The target is a stress-response A/B barrel domain-containing protein from Faecalibaculum.

Target sequence: MTHIVFFELKDPTPENREALVKILQKLNTEDVPMAQSFECGADILGSDRSLDAALVVKLPADQLEAYANDPYHCRIKTEMAPLLQRSMTVDFD

Starting nanobody, numbered sequentially along its chain: QVQLQESGGGLVQPGGSLRLSCAASGSISSIALMGWYRQPPGKQREWVATIYKDGTTPYADSVKGRFAISRDNAKNTVYLQMNDLKPEDTAVYYCNAFDRGESSWGQGTQVTVSS

Structure prediction before any mutation:
């Protein structure tokens, strides 16, 4: 399955976008072994409809709850939380 | 792919204890994740606990403080110690191994908590 997270920063400066992406880039399949791949990036368009960044995770559907409770993944979520206004998700096969 | 066999389920009264075992057909020492899931009657299968290769053990909130996952690499076996059992813990319990992008599942063991 594909798990996508969209991020909105409290203060969307270039410095804060870079800081968020650096935190997201710590996610890797060795420390989070149920994940097949991670892809992330900051928005490059900057339109009125643009959010600040996204994370794309590929993983087996039967591992989604284990992923949600993975201690390394949870530490990364805690590290980025001070930067975030909100996040939104989409999940599909 | 490892073969998994659960045992130790049964009928128990509320407040009681059970220990589930999951025997693996091969070495578990290199397996990235092993865990327990459960399927309550008429519900979807839900995650209970995971044990990582490094010994880290996260738990679902509903079982935290009552259940303990462990493993014995010499016996190729993972355990779930279930204490202070409640009717809500009634389910088929499944063992899972996840390694190299692939899940292996046991056939399950029934746990029934009833007066």

All structures and binding outcomes here are predicted by computation rather than measured.

## Step 1: Position 54

Changing the binder's aspartate 54 to serine is predicted to be harmless but no improvement. Neither version of this CDR2 residue holds a contact with the target. The starting design remains the parent sequence, the best so far and the base for the next substitution.

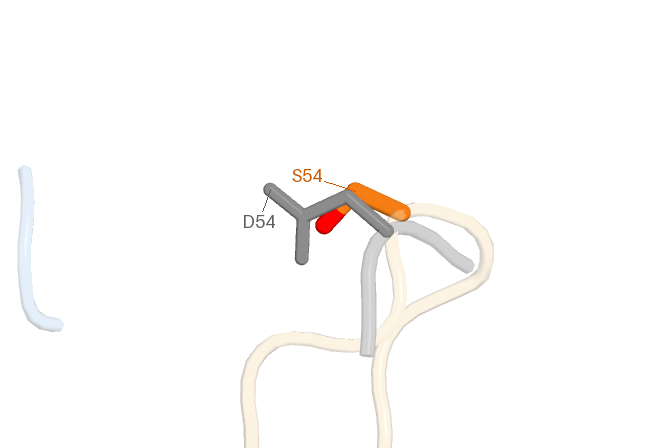
Aspartate 54 to serine, with the old side chain gray and the new one orange; target residues, blue in other close-ups, are too distant to appear. Dashes in these pictures mark polar contacts in a single prediction; the text follows the consensus of the predictions, so the two can differ.

## Step 2: Positions 33, 52 and 103

Together, leucine 33 to valine, tyrosine 52 to asparagine and serine 103 to asparagine rank lower. In the parent sequence, Leu33 in CDR1 rests on target Pro33 and Met34, Tyr52 in CDR2 hydrogen-bonds to target Asp70, and Ser103 in CDR3 hydrogen-bonds to target Asp62 and Gln63. The variant cannot be placed reliably, and no single substitution can be blamed.

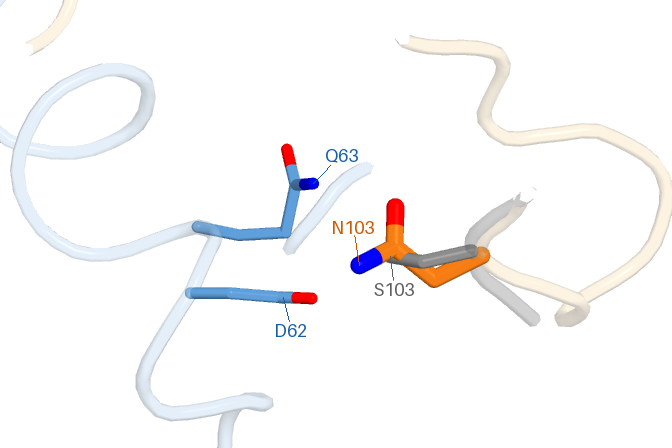
Serine 103 to asparagine, overlaid on the parent's pose beside target Asp62 and Gln63.

## Step 3: Position 52

Tyrosine 52 to phenylalanine is computed to be strongly unfavorable. The tyrosine lies against target Pro33, Asp70 and Pro71. Phenylalanine keeps the ring and lacks only the hydroxyl, yet no dependable pose emerges, suggesting that the hydrogen bond to the Asp70 carboxylate anchors the binder.

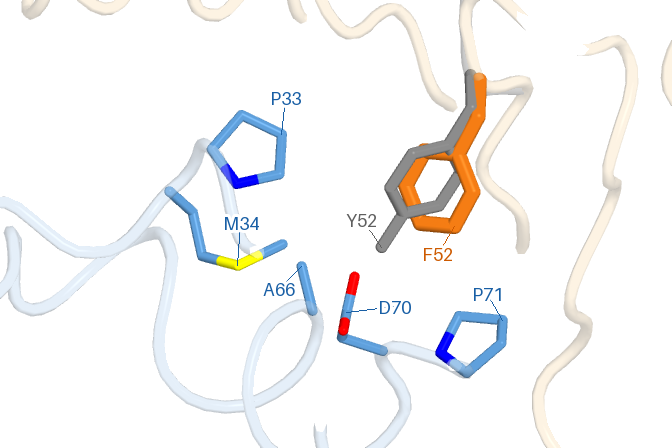
Tyrosine 52 to phenylalanine, overlaid on the parent's pose near target Pro33, Asp70 and Pro71.

## Step 4: Positions 31, 54 and 98

With isoleucine 31 to phenylalanine, aspartate 54 to serine and phenylalanine 98 to proline, predicted binding is stronger, and this becomes the parent sequence. Positions 31 and 54 make no lasting contact before or after. In CDR3, Phe98 lies against target Met34, Pro60 and Gln63, whereas Pro98 sits on Pro33 and Met34.

Elsewhere, binder Tyr37 now meets target Gln63, Arg45 forms a salt bridge with target Asp62, and Arg100 reaches target Thr29. In exchange, Leu33 leaves target Met34, Tyr52 leaves target Pro33, and Trp47 loses a backbone hydrogen bond to target Glu65. A compact proline may let the binder settle differently, but its effect is not isolated.

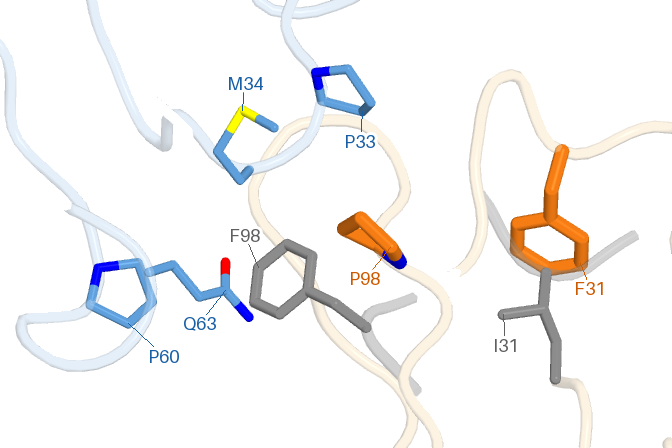
Phenylalanine 98 to proline and isoleucine 31 to phenylalanine, with target Pro33, Met34, Pro60 and Gln63.

## Step 5: Position 50

Threonine 50 to serine is predicted to be helpful and is carried forward. Neither side chain at this CDR2 position steadily touches the target, but binder Asn96 recovers a hydrogen bond to target Gln63 seen in the starting design. Removing a methyl group may act indirectly by letting neighbors adjust.

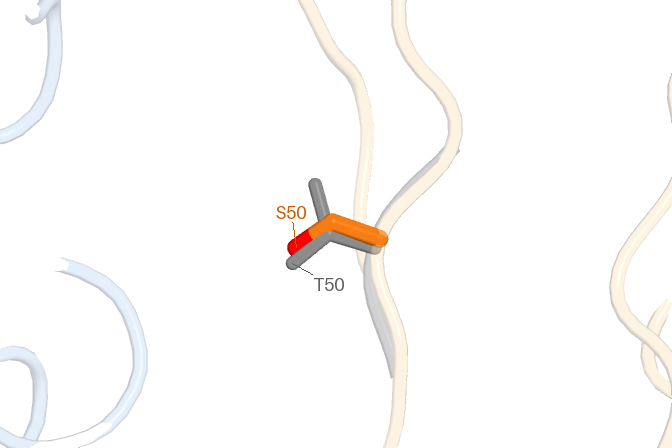
Threonine 50 to serine, with no target residue near enough to draw.

## Step 6: Position 52

In this new background, tyrosine 52 to phenylalanine ranks far lower. The hydrogen bond to target Asp70 and the packing against Asp70 and Pro71 disappear, and the binder docks differently, with Phe52 on target Pro82 and Leu83. Again, the hydroxyl appears to hold the pose in place.

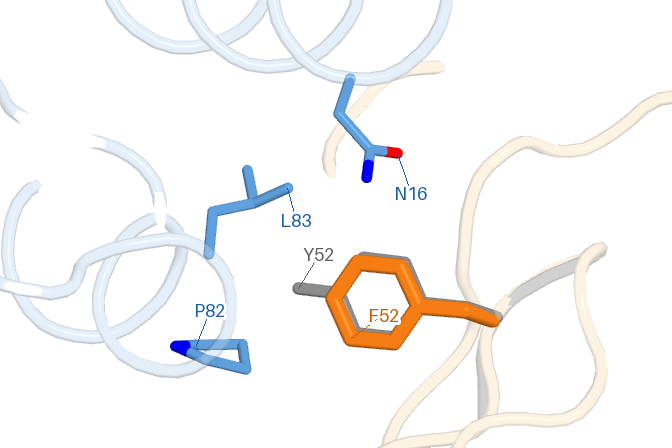
Tyrosine 52 to phenylalanine, with the parent overlaid on the variant's pose near target Asn16, Pro82 and Leu83.

## Step 7: Position 98

Proline 98 to leucine makes predicted binding much weaker. Leucine still touches target Pro33 and Met34, and contacts appear elsewhere, including binder Trp105 with target Asp62. However, Tyr52 loses its packing against target Asp70, Thr56 against target Pro71, and Arg100 against target Thr29. The extra bulk may shift the binder, so keeping a local contact need not preserve the wider interface.

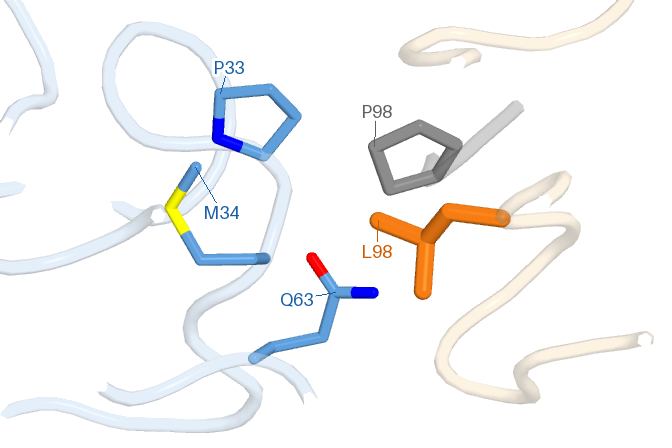
Proline 98 to leucine beside target Pro33, Met34 and Gln63.

## Step 8: Position 56

Threonine 56 to serine is computed to be neutral, and the parent sequence stands. Threonine in CDR2 leans on target Pro71, while serine only grazes it, so this contact seems to contribute little.

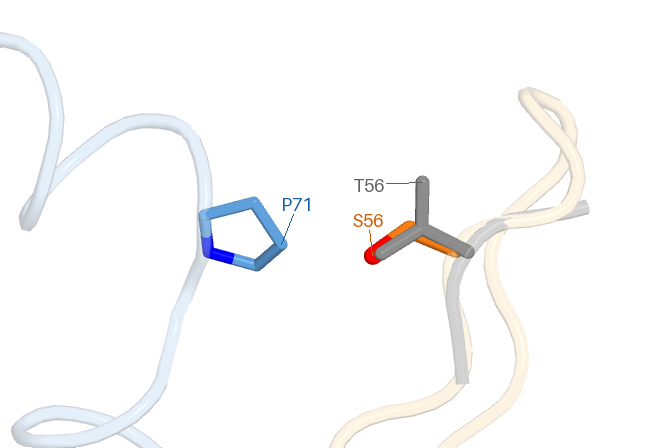
Threonine 56 to serine beside target Pro71.

## Step 9: Positions 52, 56 and 99

Combining tyrosine 52 to phenylalanine, threonine 56 to serine and aspartate 99 to isoleucine is predicted to be very harmful. No reliable complex forms in the prediction. Losing the tyrosine's bond to target Asp70 could alone account for this, so little is learned about Asp99, a CDR3 residue that only brushes target Pro33.

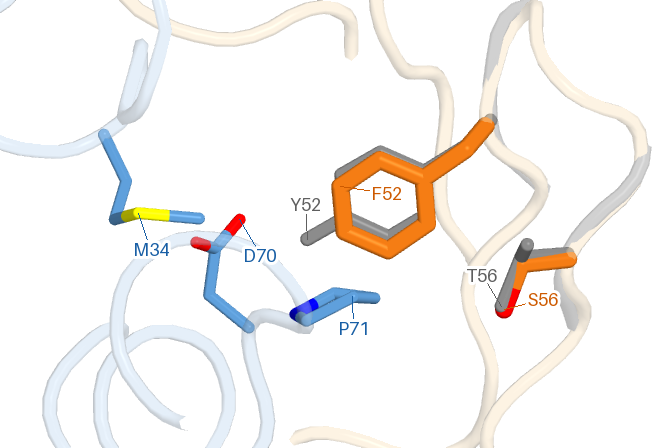
Tyrosine 52 to phenylalanine and threonine 56 to serine, overlaid on the parent's pose near target Met34, Asp70 and Pro71.

## Step 10: Positions 96, 98 and 103

A variant with asparagine 96 to valine, proline 98 to isoleucine and serine 103 to tyrosine ranks far lower. The hydrogen bonds from Asn96 and Ser103 to target Gln63 vanish, and positions 96 and 98 disengage. The binder relocates, with Tyr103 against target Ala81, Leu84, Gln85 and Arg86 and its backbone bonded to that of Gln85. Lost polar partners and added bulk are both plausible causes.

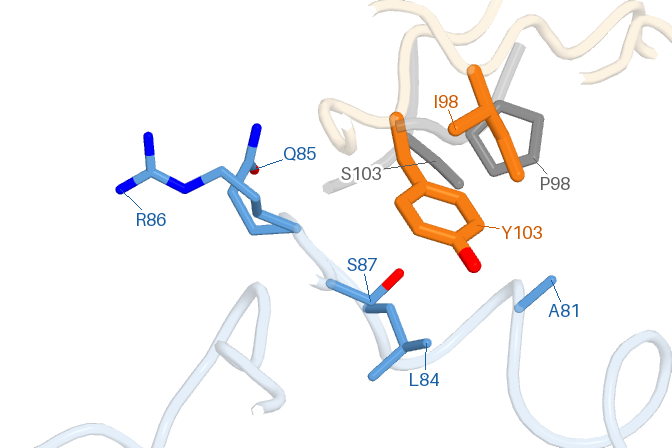
Serine 103 to tyrosine and proline 98 to isoleucine, with the parent overlaid on the variant's pose near target Ala81, Leu84, Gln85 and Arg86.

## Step 11: Position 102

Glutamate 102 to lysine is computed to be favorable and joins the parent sequence. The CDR3 glutamate has no stable contact and lysine merely skims target Pro33, so contacts do not explain the gain. A positive charge may better suit a site containing the target's acidic Glu30 and Asp62, though Lys102 shows no salt bridge.

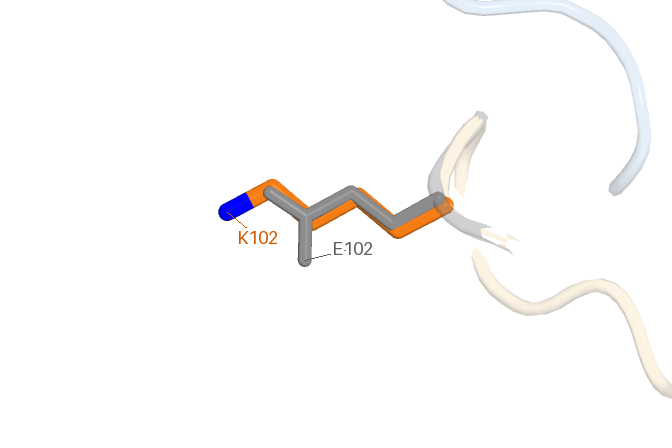
Glutamate 102 to lysine, with no target residue near enough to draw.

## Step 12: Positions 58, 100 and 101

Predicted binding is much weaker with proline 58 to asparagine, arginine 100 to lysine and glycine 101 to serine. In the parent sequence, Pro58 in CDR2 hardly reaches target Asn69, while Arg100 lies against target Thr29 and Glu30. The CDR3 backbone also hydrogen-bonds to the target backbone, from Arg100 to Pro33 and from Gly101 to Pro33 and Ala35. The variant has no trustworthy pose. Glycine's small size and flexibility may permit that close approach, but any of these substitutions could be responsible.

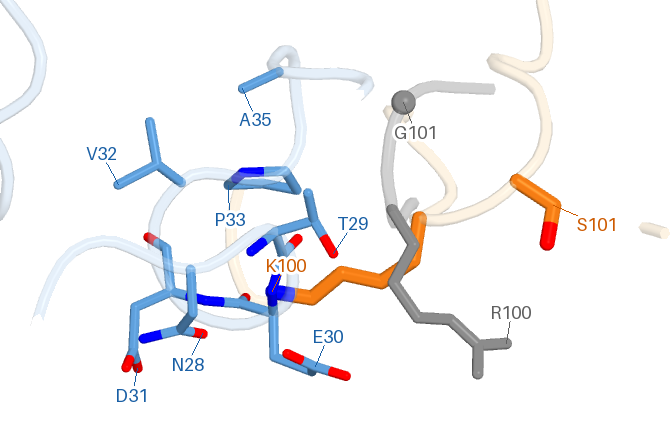
Arginine 100 to lysine and glycine 101 to serine, overlaid on the parent's pose near target Thr29, Glu30, Pro33 and Ala35.

## Step 13: Positions 52, 98 and 103

Tyrosine 52 to serine, proline 98 to histidine and serine 103 to alanine are together predicted to be very harmful. The binder's placement becomes uncertain. Serine is probably too short to reach target Asp70, histidine may crowd target Pro33 and Met34, and alanine has no hydroxyl for target Gln63. These effects cannot be separated here.

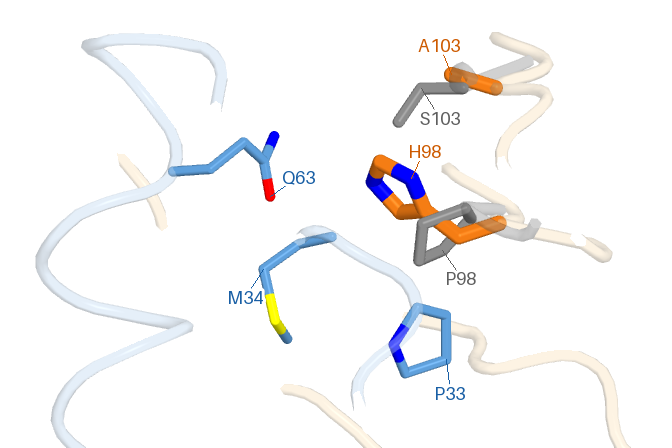
Proline 98 to histidine and serine 103 to alanine, with target Pro33, Met34 and Gln63.

## Step 14: Position 52

Tyrosine 52 to leucine ranks far lower and yields no convincing pose. Leucine offers neither a hydroxyl for target Asp70 nor a flat ring for target Pro71, so hydrophobic character alone appears insufficient.

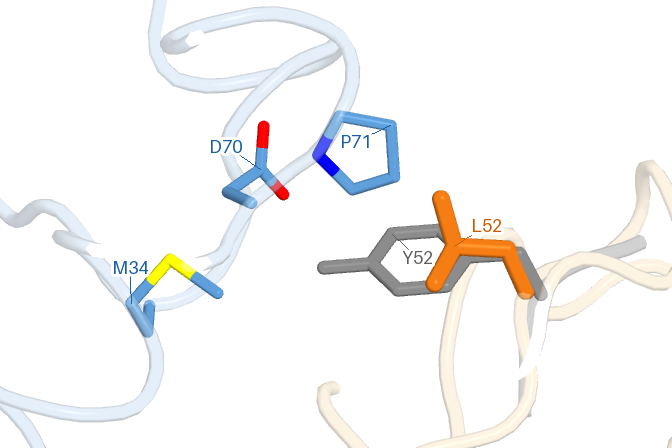
Tyrosine 52 to leucine, overlaid on the parent's pose near target Met34, Asp70 and Pro71.

## Step 15: Position 98

Proline 98 to alanine leaves predicted binding about the same, and proline stays. Alanine keeps the contact with target Pro33 but not Met34. Binder Ala32 also reaches target Pro33, while Ser103 loses its bond to target Gln63. Compared with leucine, this suggests that small size matters more than proline's rigidity.

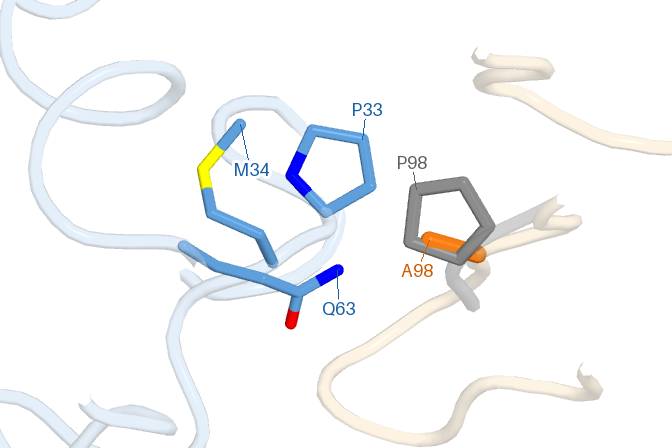
Proline 98 to alanine beside target Pro33, Met34 and Gln63.

## Step 16: Position 96

Asparagine 96 to aspartate is computed to be strongly unfavorable. Asn96 hydrogen-bonds to target Gln63, whereas the variant cannot be docked with confidence. Aspartate has a similar shape, but its side chain cannot donate a hydrogen bond and brings negative charge to an acidic site. Either difference could explain the result.

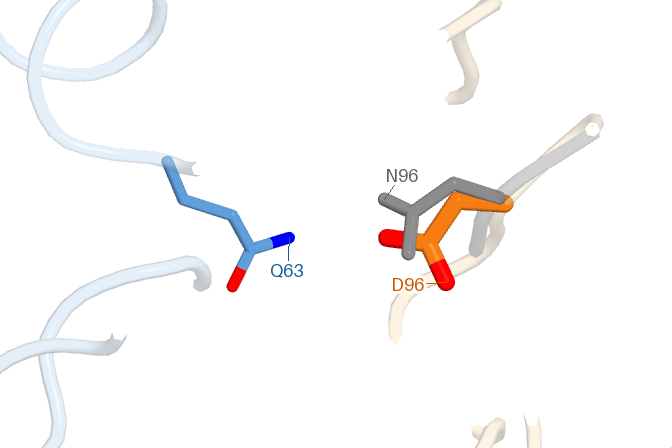
Asparagine 96 to aspartate, overlaid on the parent's pose beside target Gln63.

## What the predictions favor

The best design comes from step 11 and ranks far higher than the start, with a confidently predicted interface. It carries isoleucine 31 to phenylalanine, threonine 50 to serine, aspartate 54 to serine, phenylalanine 98 to proline and glutamate 102 to lysine.

Final sequence: QVQLQESGGGLVQPGGSLRLSCAASGSISSFALMGWYRQPPGKQREWVASIYKSGTTPYADSVKGRFAISRDNAKNTVYLQMNDLKPEDTAVYYCNAPDRGKSSWGQGTQVTVSS

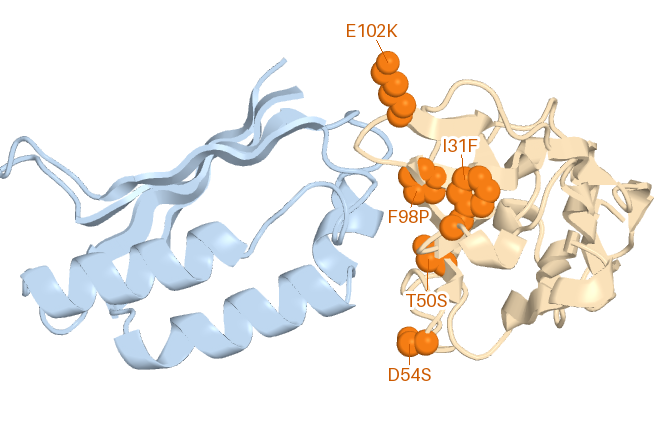
The final complex, with the target pale blue, the binder pale orange and side chains that differ from the start as orange spheres.

The predictions most clearly favor tyrosine at binder position 52 for target Asp70 and Pro71, a neutral amide at 96 for target Gln63, and a compact proline or alanine at 98 beside target Pro33. Serine at 50 and lysine at 102 also help, apparently without firm contacts.

The modelled interface also uses the binder's framework: Tyr37 bonds to target Gln63, Arg45 pairs with target Asp62, and Trp47 covers the target's helical Glu65, Ala66 and Asn69. In CDR3, the Arg100 and Gly101 backbone holds the target loop around Pro33. These residues are sensible to preserve, although none is tested alone. Positions 54 and 56 tolerate serine, and the Ser103 hydrogen bond appears dispensable.

The predictions argue against removing the hydroxyl at 52, placing a negative charge at 96, or enlarging 98 to a side chain such as leucine.